# Fitting an antibody Fv to an ACT domain-containing protein

The starting design is a 226-residue antibody Fv with no reliably predicted position on its target, an ACT domain-containing protein from Pseudomonadota.

Target, possibly one domain of the full protein: MSGETDLRRLLSGMRPELRPGTYVFVLVADGRVPAGLAPVLTFREAEGLTLILTEDEAARAGLPGAFPCRWITLAVHSSLAAVGFLAAVTQRLAEAGIAVNAVSAVHHDHLFVPVARAEEAMRLLRDLAGGTAC

Starting design: VH: QVQLVQSGAEVKKPGASVKVSCKAFGYTFTDYYIHWVRQAPGQGLEWVGWIYPYDGFTNYAQKFQGRVTMTRDTSISTAYMELSRLRSDDTAVYYCARSLSAFEGFDIWGQGTMVTVSS VL: DIQMTQSPSSVSASVGDRVTIACRASESVLENLNWYQQRPGKAPQLLIYAASTLQSGVPSRFSGSGSGTDFTLTINSLQPEDFATYYCQQSYGQRSTFGGGTKLEIK

Modelled complex:
């Protein structure tokens, strides 16, 4: 089942959904997920393993935490082959000065935005989804 | 109006304990971390630790391990810091402050509580 | 614990001057660096978080920059109310730490 590839349909049909909780990025230099953690994302880099954890998990495990953020799922089913969708979304947030870290998964694109800017980001994304009805 | 209001000044003798309160107004108390920061006269800021009022979990600076206890009462939106076995170098203003994440800056501070330890 | 070193410890300046204050971390704190202003007898107030983002209500003459270990607070066109002590603070590590402070005095 392939996802949508048409930019206009992706934009108009994206349903940004603000997920509960606060998250952080964590680097674990030894490349292993510490026991008892359930990361939203693992990504292996030369410097070690990058995790996205809930802020509570990181704090209680005694881990450092970067970029405290909220998780937004773009609920439209996007194709990994789609061109321009994530670019258009992230450009709109950049115009507002909102930092964004994006993750493209098999079914959806996901955005991680600063805690303080999450409600504004949601408003901008909803406007983007609704603002081109012709 | 979002604010943190602390208990009044305390004078204690060496070896005693002190318990400072911090009452939250105008926001959901259990959503924010409460940090404690002290400042000796003429000196800089020193982080003591935090409590997360939702579940009472704490994290203390190594220097204060074994002497500090942070608690809260969610029914009255109040956090507490108790420091035991007081010494003269514990004389300081003690602030509470909040943050939305354990990894962010402190956006609202209490007015401070002067604790004086003298014989 | 991550040590934070501020420089200078004090600076004298005149209204209208541009002042910079440096903060150095003993290890990378990425962008988890915050700046506070403390006026005499008052609680600290958050000026800048995430290294460069102004807290709501803070005048645009304040700016922060840096990443990793080296950070700068800049105050353009000092005003009389800016004479205070400034602190950096890292919120990246397991335990938060503050710099030693920089006292900004009127010349």
């Amino acid at each position: 089942m392939s996802g949508e590839t048409d930019l206009r349909r992706l934009l108009s049909g994206m349903r940004p959904e603000l997920r509960p909780g606060t998250y952080v990025f964590v680097l674990v230099a030894d490349g292993r997920v510490p026991a008892g953690l359930a990361p939203v994302l693992t990504f292996r880099e030369a410097e070690g393993l990058t995790l996205i954890l809930t802020e509570d998990e990181a704090a209680r495990a005694g881990l450092p935490g970067a970029f405290p953020c909220r998780w937004i799922t773009l609920a439209v089913h996007s194709s990994l082959a789609a061109v321009g969708f994530l670019a258009a979304v992230t450009q709109r947030l950049a115009e507002a000065g909102i930092a964004v870290n994006a993750v493209s998964a098999v079914h959806h694109d996901h955005l991680f935005v600063p805690v303080a800017r999450a409600e504004e980001a949601m408003r901008l994304l909803r406007d983007l989804a609704g603002g081109t009805a012709c | 109006q979002v604010q943190l209001v602390q208990s009044g000044a305390e004078v204690k003798k060496p070896g005693a304990s002190v318990k400072v309160s911090c009452k939250a107004f105008g926001y959901t108390f259990t959503d924010y971390y409460i940090h404690w920061v002290r400042q000796a006269p003429g000196q800089g800021l020193e982080w003591v630790g935090w409590i997360y009022p939702y579940d009472g979990f704490t994290n203390y600076a190594q220097k204060f391990q074994g002497r500090v206890t942070m608690t809260r009462d969610t029914s009255i939106s109040t956090a507490y810091m108790e420091l035991s076995r007081l010494r003269s170098d514990d004389t300081a203003v003690y602030y509470c402050a909040r943050s939305l994440s354990a990894f962010e800056g402190f956006d609202i501070w209490g007015q401070g509580t002067m604790v004086t330890v003298s014989s | 614990d991550i040590q934070m070193t501020q420089s200078p410890s004090s600076v004298s300046a005149s209204v209208g001057d541009r002042v910079t204050i440096a903060c150095r971390a003993s290890e990378s704190v990425l962008e988890n660096l915050n700046w506070y202003q403390q006026r005499p007898g008052k609680a600290p107030q958050l000026l800048i978080y995430a290294a460069s983002t102004l807290q709501s209500g803070v005048p645009s003459r304040f700016s922060g920059s840096g990443s990793g270990t080296d950070f700068t607070l800049t105050i353009n066109s000092l005003q009389p109310e800016d004479f205070a002590t400034y602190y950096c603070q890292q919120s990246y590590g397991q335990r938060s730490t503050f710099g030693g402070g920089t006292k900004l005095e009127i010349k």

None of these binders has been made or assayed, so every structure and binding effect is a prediction. Numbering is sequential along each chain, and binder residues are marked VH or VL. Each round makes one or more swaps in the running best, which is replaced only when a variant ranks better.

## The heavy-chain loops and VL position 30

What does VH Ser101→Tyr do in CDR-H3, where the uncertain pose leaves the serine without an identifiable partner?

The variant ranks worse, and the start remains the running best. The Fv still has no settled position, so contacts cannot explain the result.

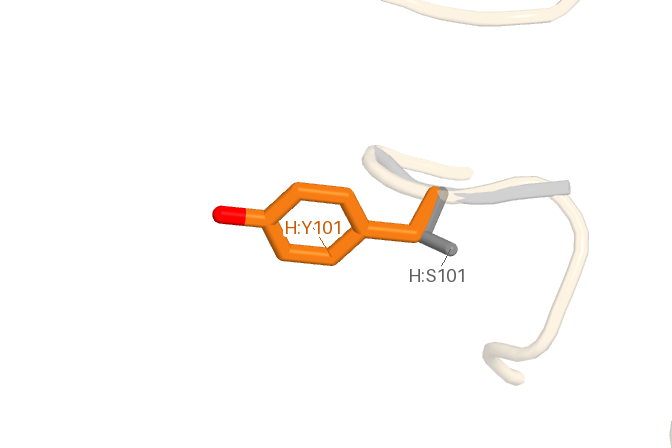
VH Ser101→Tyr, with the old binder laid onto the new pose, shows the old side chain in gray and the new in orange, while target residues, blue in close-ups, are too distant to appear. The close-ups each come from a single predicted structure, whose polar contacts are dashed; the text follows the consensus of the predictions, so the two can differ.

What happens when VH Asp55→Leu in CDR-H2, VH Leu100→Phe and VH Phe103→His in CDR-H3, and VL Leu30→Tyr in CDR-L1 come together? None of the old residues has a dependable contact.

The predicted effect is negative, and the swaps are dropped. The pose stays uncertain, and no single swap can be blamed.

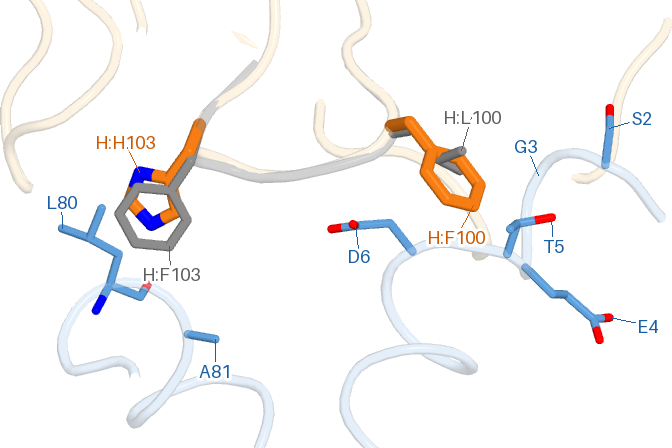
VH Phe103→His and VH Leu100→Phe, with the old binder laid onto the new pose, appear near target Ser2 through Asp6, Leu80 and Ala81.

## CDR-L3, CDR-H3 and CDR-L1

How does VL Gln94→Val fare? This CDR-L3 glutamine likewise has no partner that can be assigned.

The variant ranks far better and becomes the running best. The Fv now takes a well-defined pose, with the valine against target Ala59 and Gly62. These small residues offer a shallow, largely nonpolar surface, which probably suits a compact hydrophobic side chain better than a flexible amide that must shed water to pack.

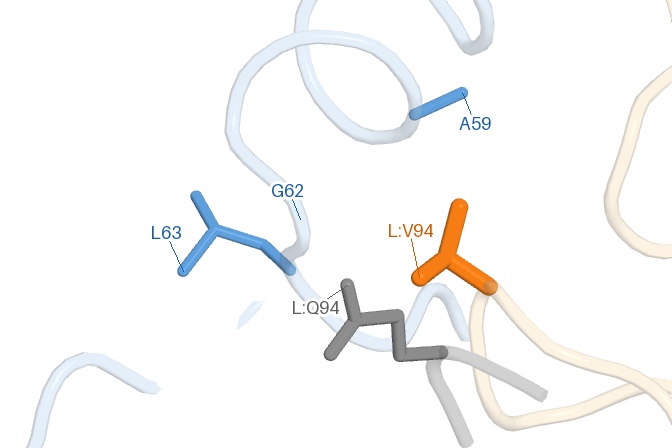
VL Gln94→Val is shown beside target Ala59, Gly62 and Leu63.

In this pose, VH Ser101 rests against target Glu55. What follows from VH Ser101→Leu?

The swap is predicted to impair binding severely, so serine stays. With leucine, the Fv can no longer be placed reliably. A likely reason is that a bulky hydrocarbon crowds the glutamate while offering its carboxylate no polar partner.

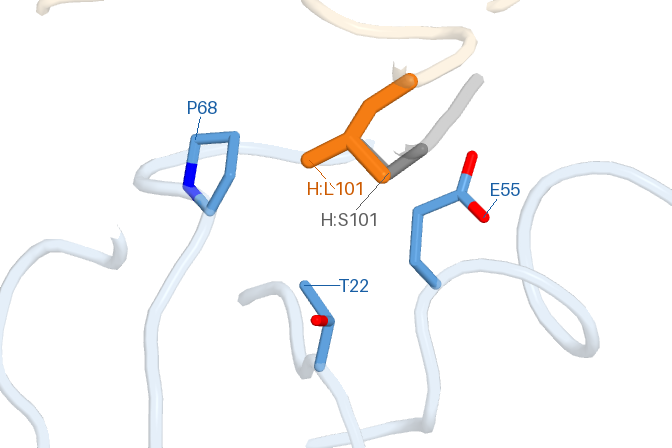
VH Ser101→Leu is drawn with target Thr22, Glu55 and Pro68.

VL Leu30 only grazes target Ala66. What does VL Leu30→Phe change?

This variant is predicted to bind better and is carried forward. The ring lies against target Ala66, and nearby VL Asn32 gains a hydrogen bond to the backbone of target Phe67. A broad aromatic face plausibly covers a loop that leucine hardly reaches. The earlier tyrosine here came with other swaps and no clear pose, so it says little about that idea.

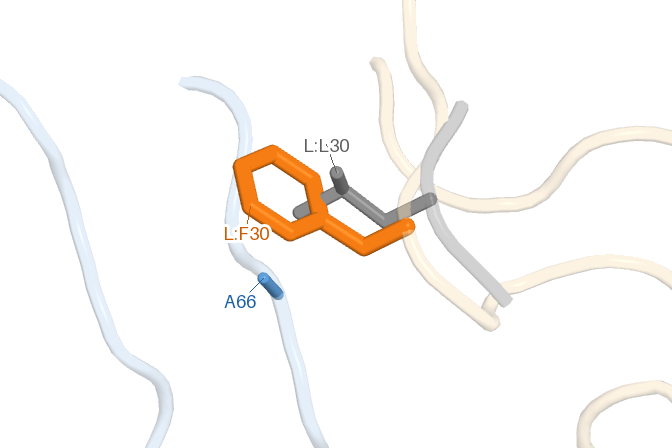
VL Leu30→Phe appears next to target Ala66.

## CDR-H3 and the neighbouring VL framework

What is the effect of VH Phe106→Pro, at a CDR-H3 position that makes no lasting contact with the target?

The predicted effect is about neutral, and the running best keeps phenylalanine. Proline finds no consistent partner either, which may explain why such different side chains rank alike.

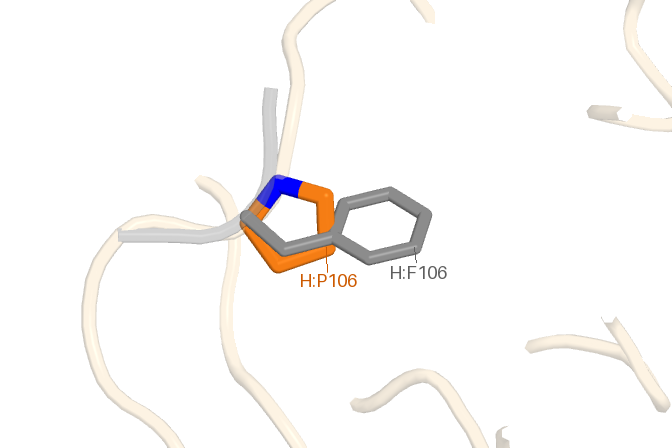
VH Phe106→Pro is shown with no target residue close enough to draw.

VH Ala102 hydrogen-bonds to target Glu55 through its backbone. How does the design respond to VH Ala102→Tyr?

It ranks far worse, and alanine is retained. The variant has no dependable pose. A backbone hydrogen bond holds the main chain close to the target, probably leaving too little room for a tyrosine ring.

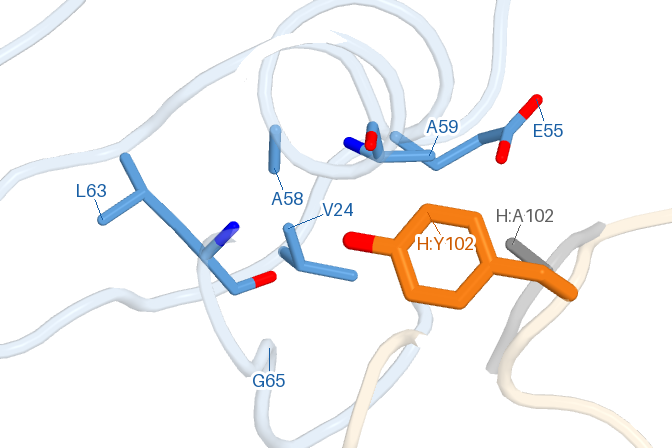
VH Ala102→Tyr, with the variant laid onto the earlier design's pose, is shown among target Val24, Glu55, Ala58, Ala59, Leu63 and Gly65.

The framework residue VL Tyr49 leans on target Ala116. What comes of VL Tyr49→Leu?

Predicted binding is essentially unchanged, and tyrosine stays. Leucine only brushes the alanine, which suggests that close packing here contributes little.

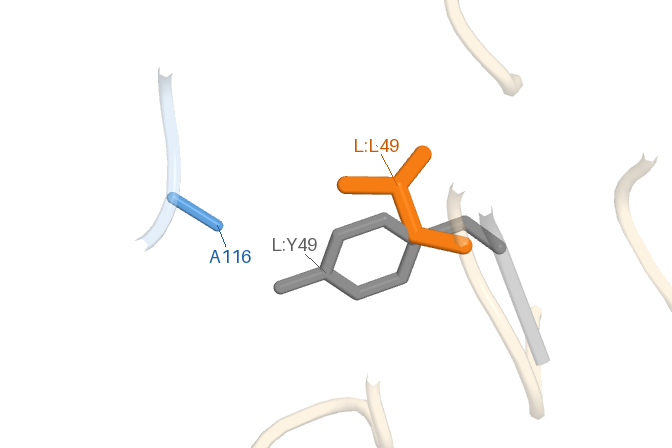
VL Tyr49→Leu is drawn beside target Ala116.

## Around target Asp56, Arg60 and Ala66

What results from combining VH Tyr52→Lys, VH Tyr54→Lys, VH Glu104→Ala and VL Phe30→Trp? Neither CDR-H2 tyrosine touches the target consistently, while the glutamate lies against target Pro68 and the phenylalanine against target Ala66.

The predicted effect is positive, and all four swaps enter the running best. VH Lys52 forms a salt bridge with target Asp56, VH Lys54 finds no regular partner, VH Ala104 skims target Pro68, and VL Trp30 still covers target Ala66.

Elsewhere, VH Tyr33 gains a hydrogen bond to target Asp56, and VH Leu100 settles against target Val115. VH Ser101 trades its packing on target Glu55 for a hydrogen bond, while VH Phe103 loses contact with target Ala59. Adding lysines and removing a glutamate plausibly suits the acidic end of this target helix, but the credit belongs to the group.

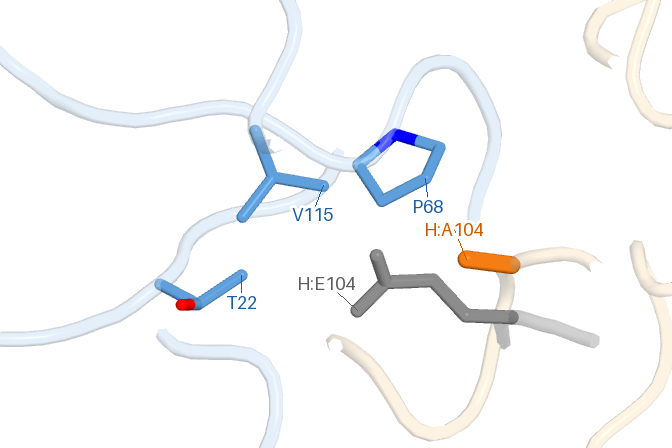
VH Glu104→Ala appears with target Thr22, Pro68 and Val115.

VH Phe57, in CDR-H2, lies against target Arg60. Does the extra hydroxyl of VH Phe57→Tyr matter?

The two designs rank about level, so phenylalanine remains. Tyrosine meets the arginine in the same way, and VH Phe103 regains its contact with target Ala59. The ring common to both residues seems to supply the useful packing.

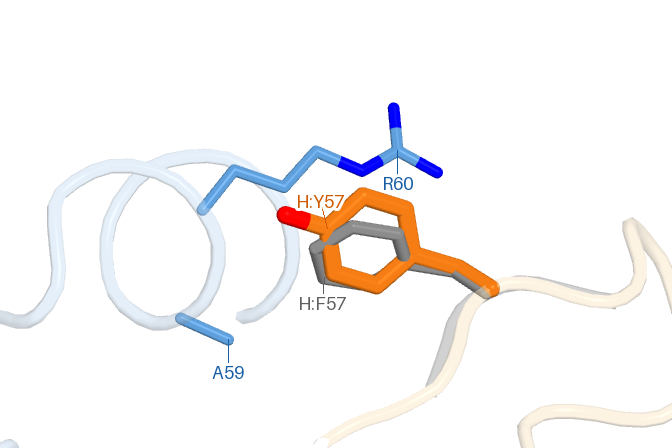
VH Phe57→Tyr is shown near target Ala59 and Arg60.

VL Asn32 now hydrogen-bonds to the backbone of target Gly65 and Phe67. What does VL Asn32→Arg do?

The variant is predicted to bind far worse and is discarded. Its placement on the target becomes uncertain. Asparagine's short amide can both donate and accept hydrogen bonds, whereas arginine's side chain only donates and is probably too long for this space.

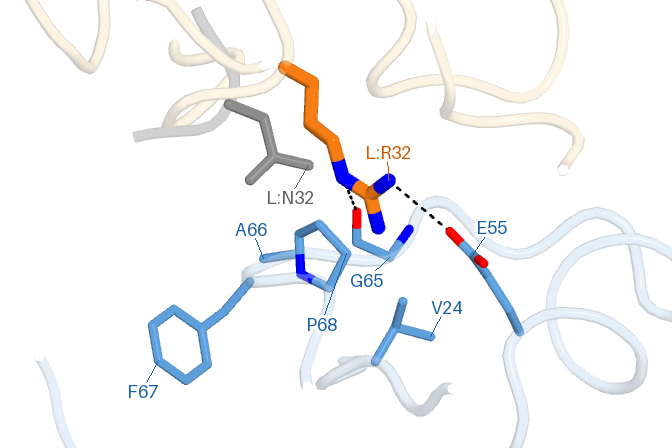
VL Asn32→Arg is drawn with target Val24, Glu55 and Gly65 through Pro68.

## Around target Val115 and the charged helix

How do VH Phe57→Trp, VH Leu100→Arg, VH Ala102→Asn and VL Gly93→Trp fare together? In that order, the old residues lie against target Arg60, rest on target Val115, make a backbone hydrogen bond to target Glu55, and just reach target Pro64.

The combination is predicted to impair binding, and the running best stands. VH Trp57 spreads over target Asp56, Ala59 and Arg60, VL Trp93 meets target Pro64, and VH Asn102 keeps the backbone bond. VH Arg100 stays on target Val115 and hydrogen-bonds to target Thr22, but brings its positive charge near target Arg70.

Meanwhile, VH Asp55 loses its salt bridge to target Arg60, VH Trp50 leaves target Ala59, and VL Val94 leaves target Gly62. Repulsion and displaced neighbours may outweigh the new packing, although no swap is isolated.

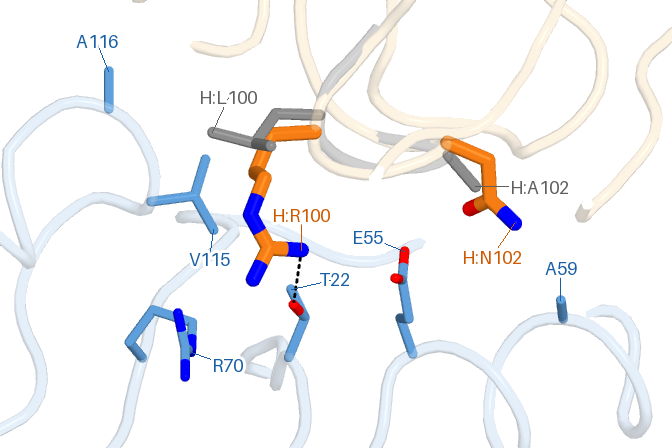
VH Leu100→Arg and VH Ala102→Asn appear among target Thr22, Glu55, Ala59, Arg70, Val115 and Ala116.

What about VH Lys52→Tyr, VH Phe57→Asp, VH Leu100→His and VH Ala104→Ser? Beforehand, the lysine pairs with target Asp56, the phenylalanine and leucine contact target Arg60 and Val115 respectively, and the alanine grazes target Pro68.

This set ranks worse and is not kept. VH Tyr52 has no stable partner, so the salt bridge goes, as does the hydrogen bond from VH Tyr33 to target Asp56. VH Asp57 hardly reaches target Arg60 despite their opposite charges. VH His100 lies against target Val115 and Ala116, and VH Ser104 still only skims target Pro68. A poorer fit to the charged helix is a reasonable explanation, though the individual effects cannot be separated.

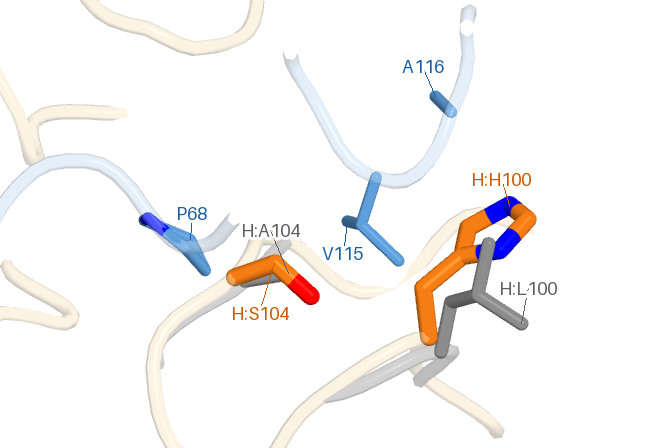
VH Leu100→His and VH Ala104→Ser are shown with target Pro68, Val115 and Ala116.

With VH Ser101 hydrogen-bonded to target Glu55, what is the effect of VH Ser101→Glu?

The predicted effect is strongly negative, and serine stays. The new glutamate presses against target Thr22 and Glu55 without that hydrogen bond. VH Tyr33 loses its bond to target Asp56, VH Leu100 leaves target Val115, and VH Phe103 leaves target Pro68. Neighbouring acids may repel, but size is the likelier common thread, since leucine and tyrosine also rank below serine here.

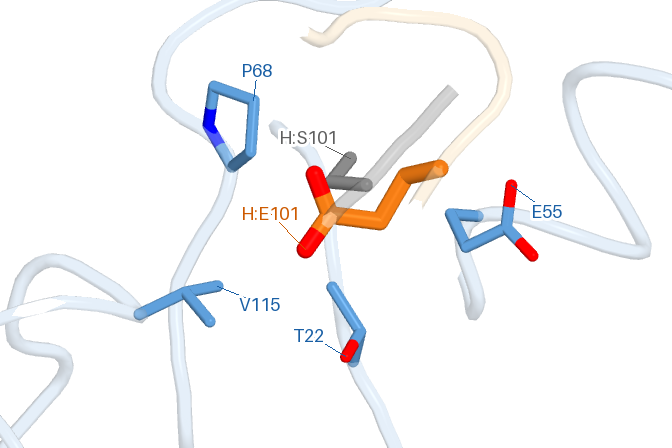
VH Ser101→Glu is drawn beside target Thr22, Glu55, Pro68 and Val115.

## The whole interface

The best design overall carries VH Tyr52→Lys, VH Tyr54→Lys, VH Glu104→Ala, VL Leu30→Trp and VL Gln94→Val. It ranks far better than the start, and its interface is predicted with confidence.

Its sequence: VH: QVQLVQSGAEVKKPGASVKVSCKAFGYTFTDYYIHWVRQAPGQGLEWVGWIKPKDGFTNYAQKFQGRVTMTRDTSISTAYMELSRLRSDDTAVYYCARSLSAFAGFDIWGQGTMVTVSS VL: DIQMTQSPSSVSASVGDRVTIACRASESVWENLNWYQQRPGKAPQLLIYAASTLQSGVPSRFSGSGSGTDFTLTINSLQPEDFATYYCQQSYGVRSTFGGGTKLEIK

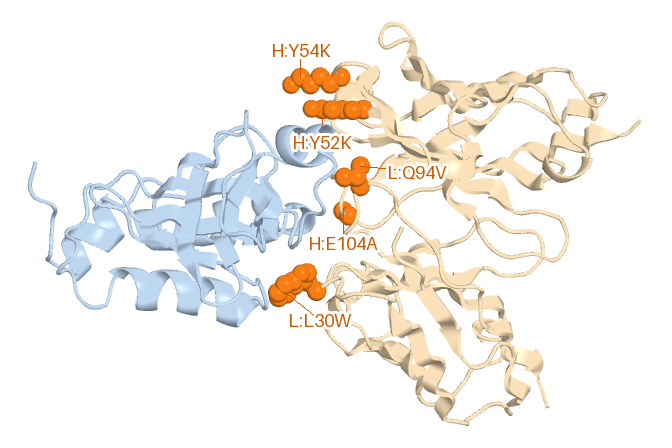
The whole final complex shows the target in pale blue and the binder in pale orange, with side chains that differ from the start as orange spheres.

At the centre, the predictions favor small residues facing target Glu55: serine at VH 101 for its hydroxyl, and alanine at VH 102, where the backbone makes the bond. Beside them, the ring of VH Phe103 spans target Val24, Glu55, Ala58, Pro64, Gly65 and Pro68, though it is never swapped alone.

Along the target helix, the favored design pairs VH Lys52 and VH Tyr33 with target Asp56, and VH Asp55 and an aromatic ring at VH 57 with target Arg60. VH Trp50 covers target Ala59.

Along the target loop, the predictions favor a compact hydrophobic residue at VL 94, an aromatic one at VL 30 and a short amide at VL 32, with VL Tyr92 lying across target Pro64 through Ala66. VH 106 and VL 49 appear more tolerant.

They disfavor bulk or negative charge at VH 101, a large ring at VH 102, arginine at VL 32 and glutamine at VL 94, as well as combinations that add contacts at the cost of existing salt bridges.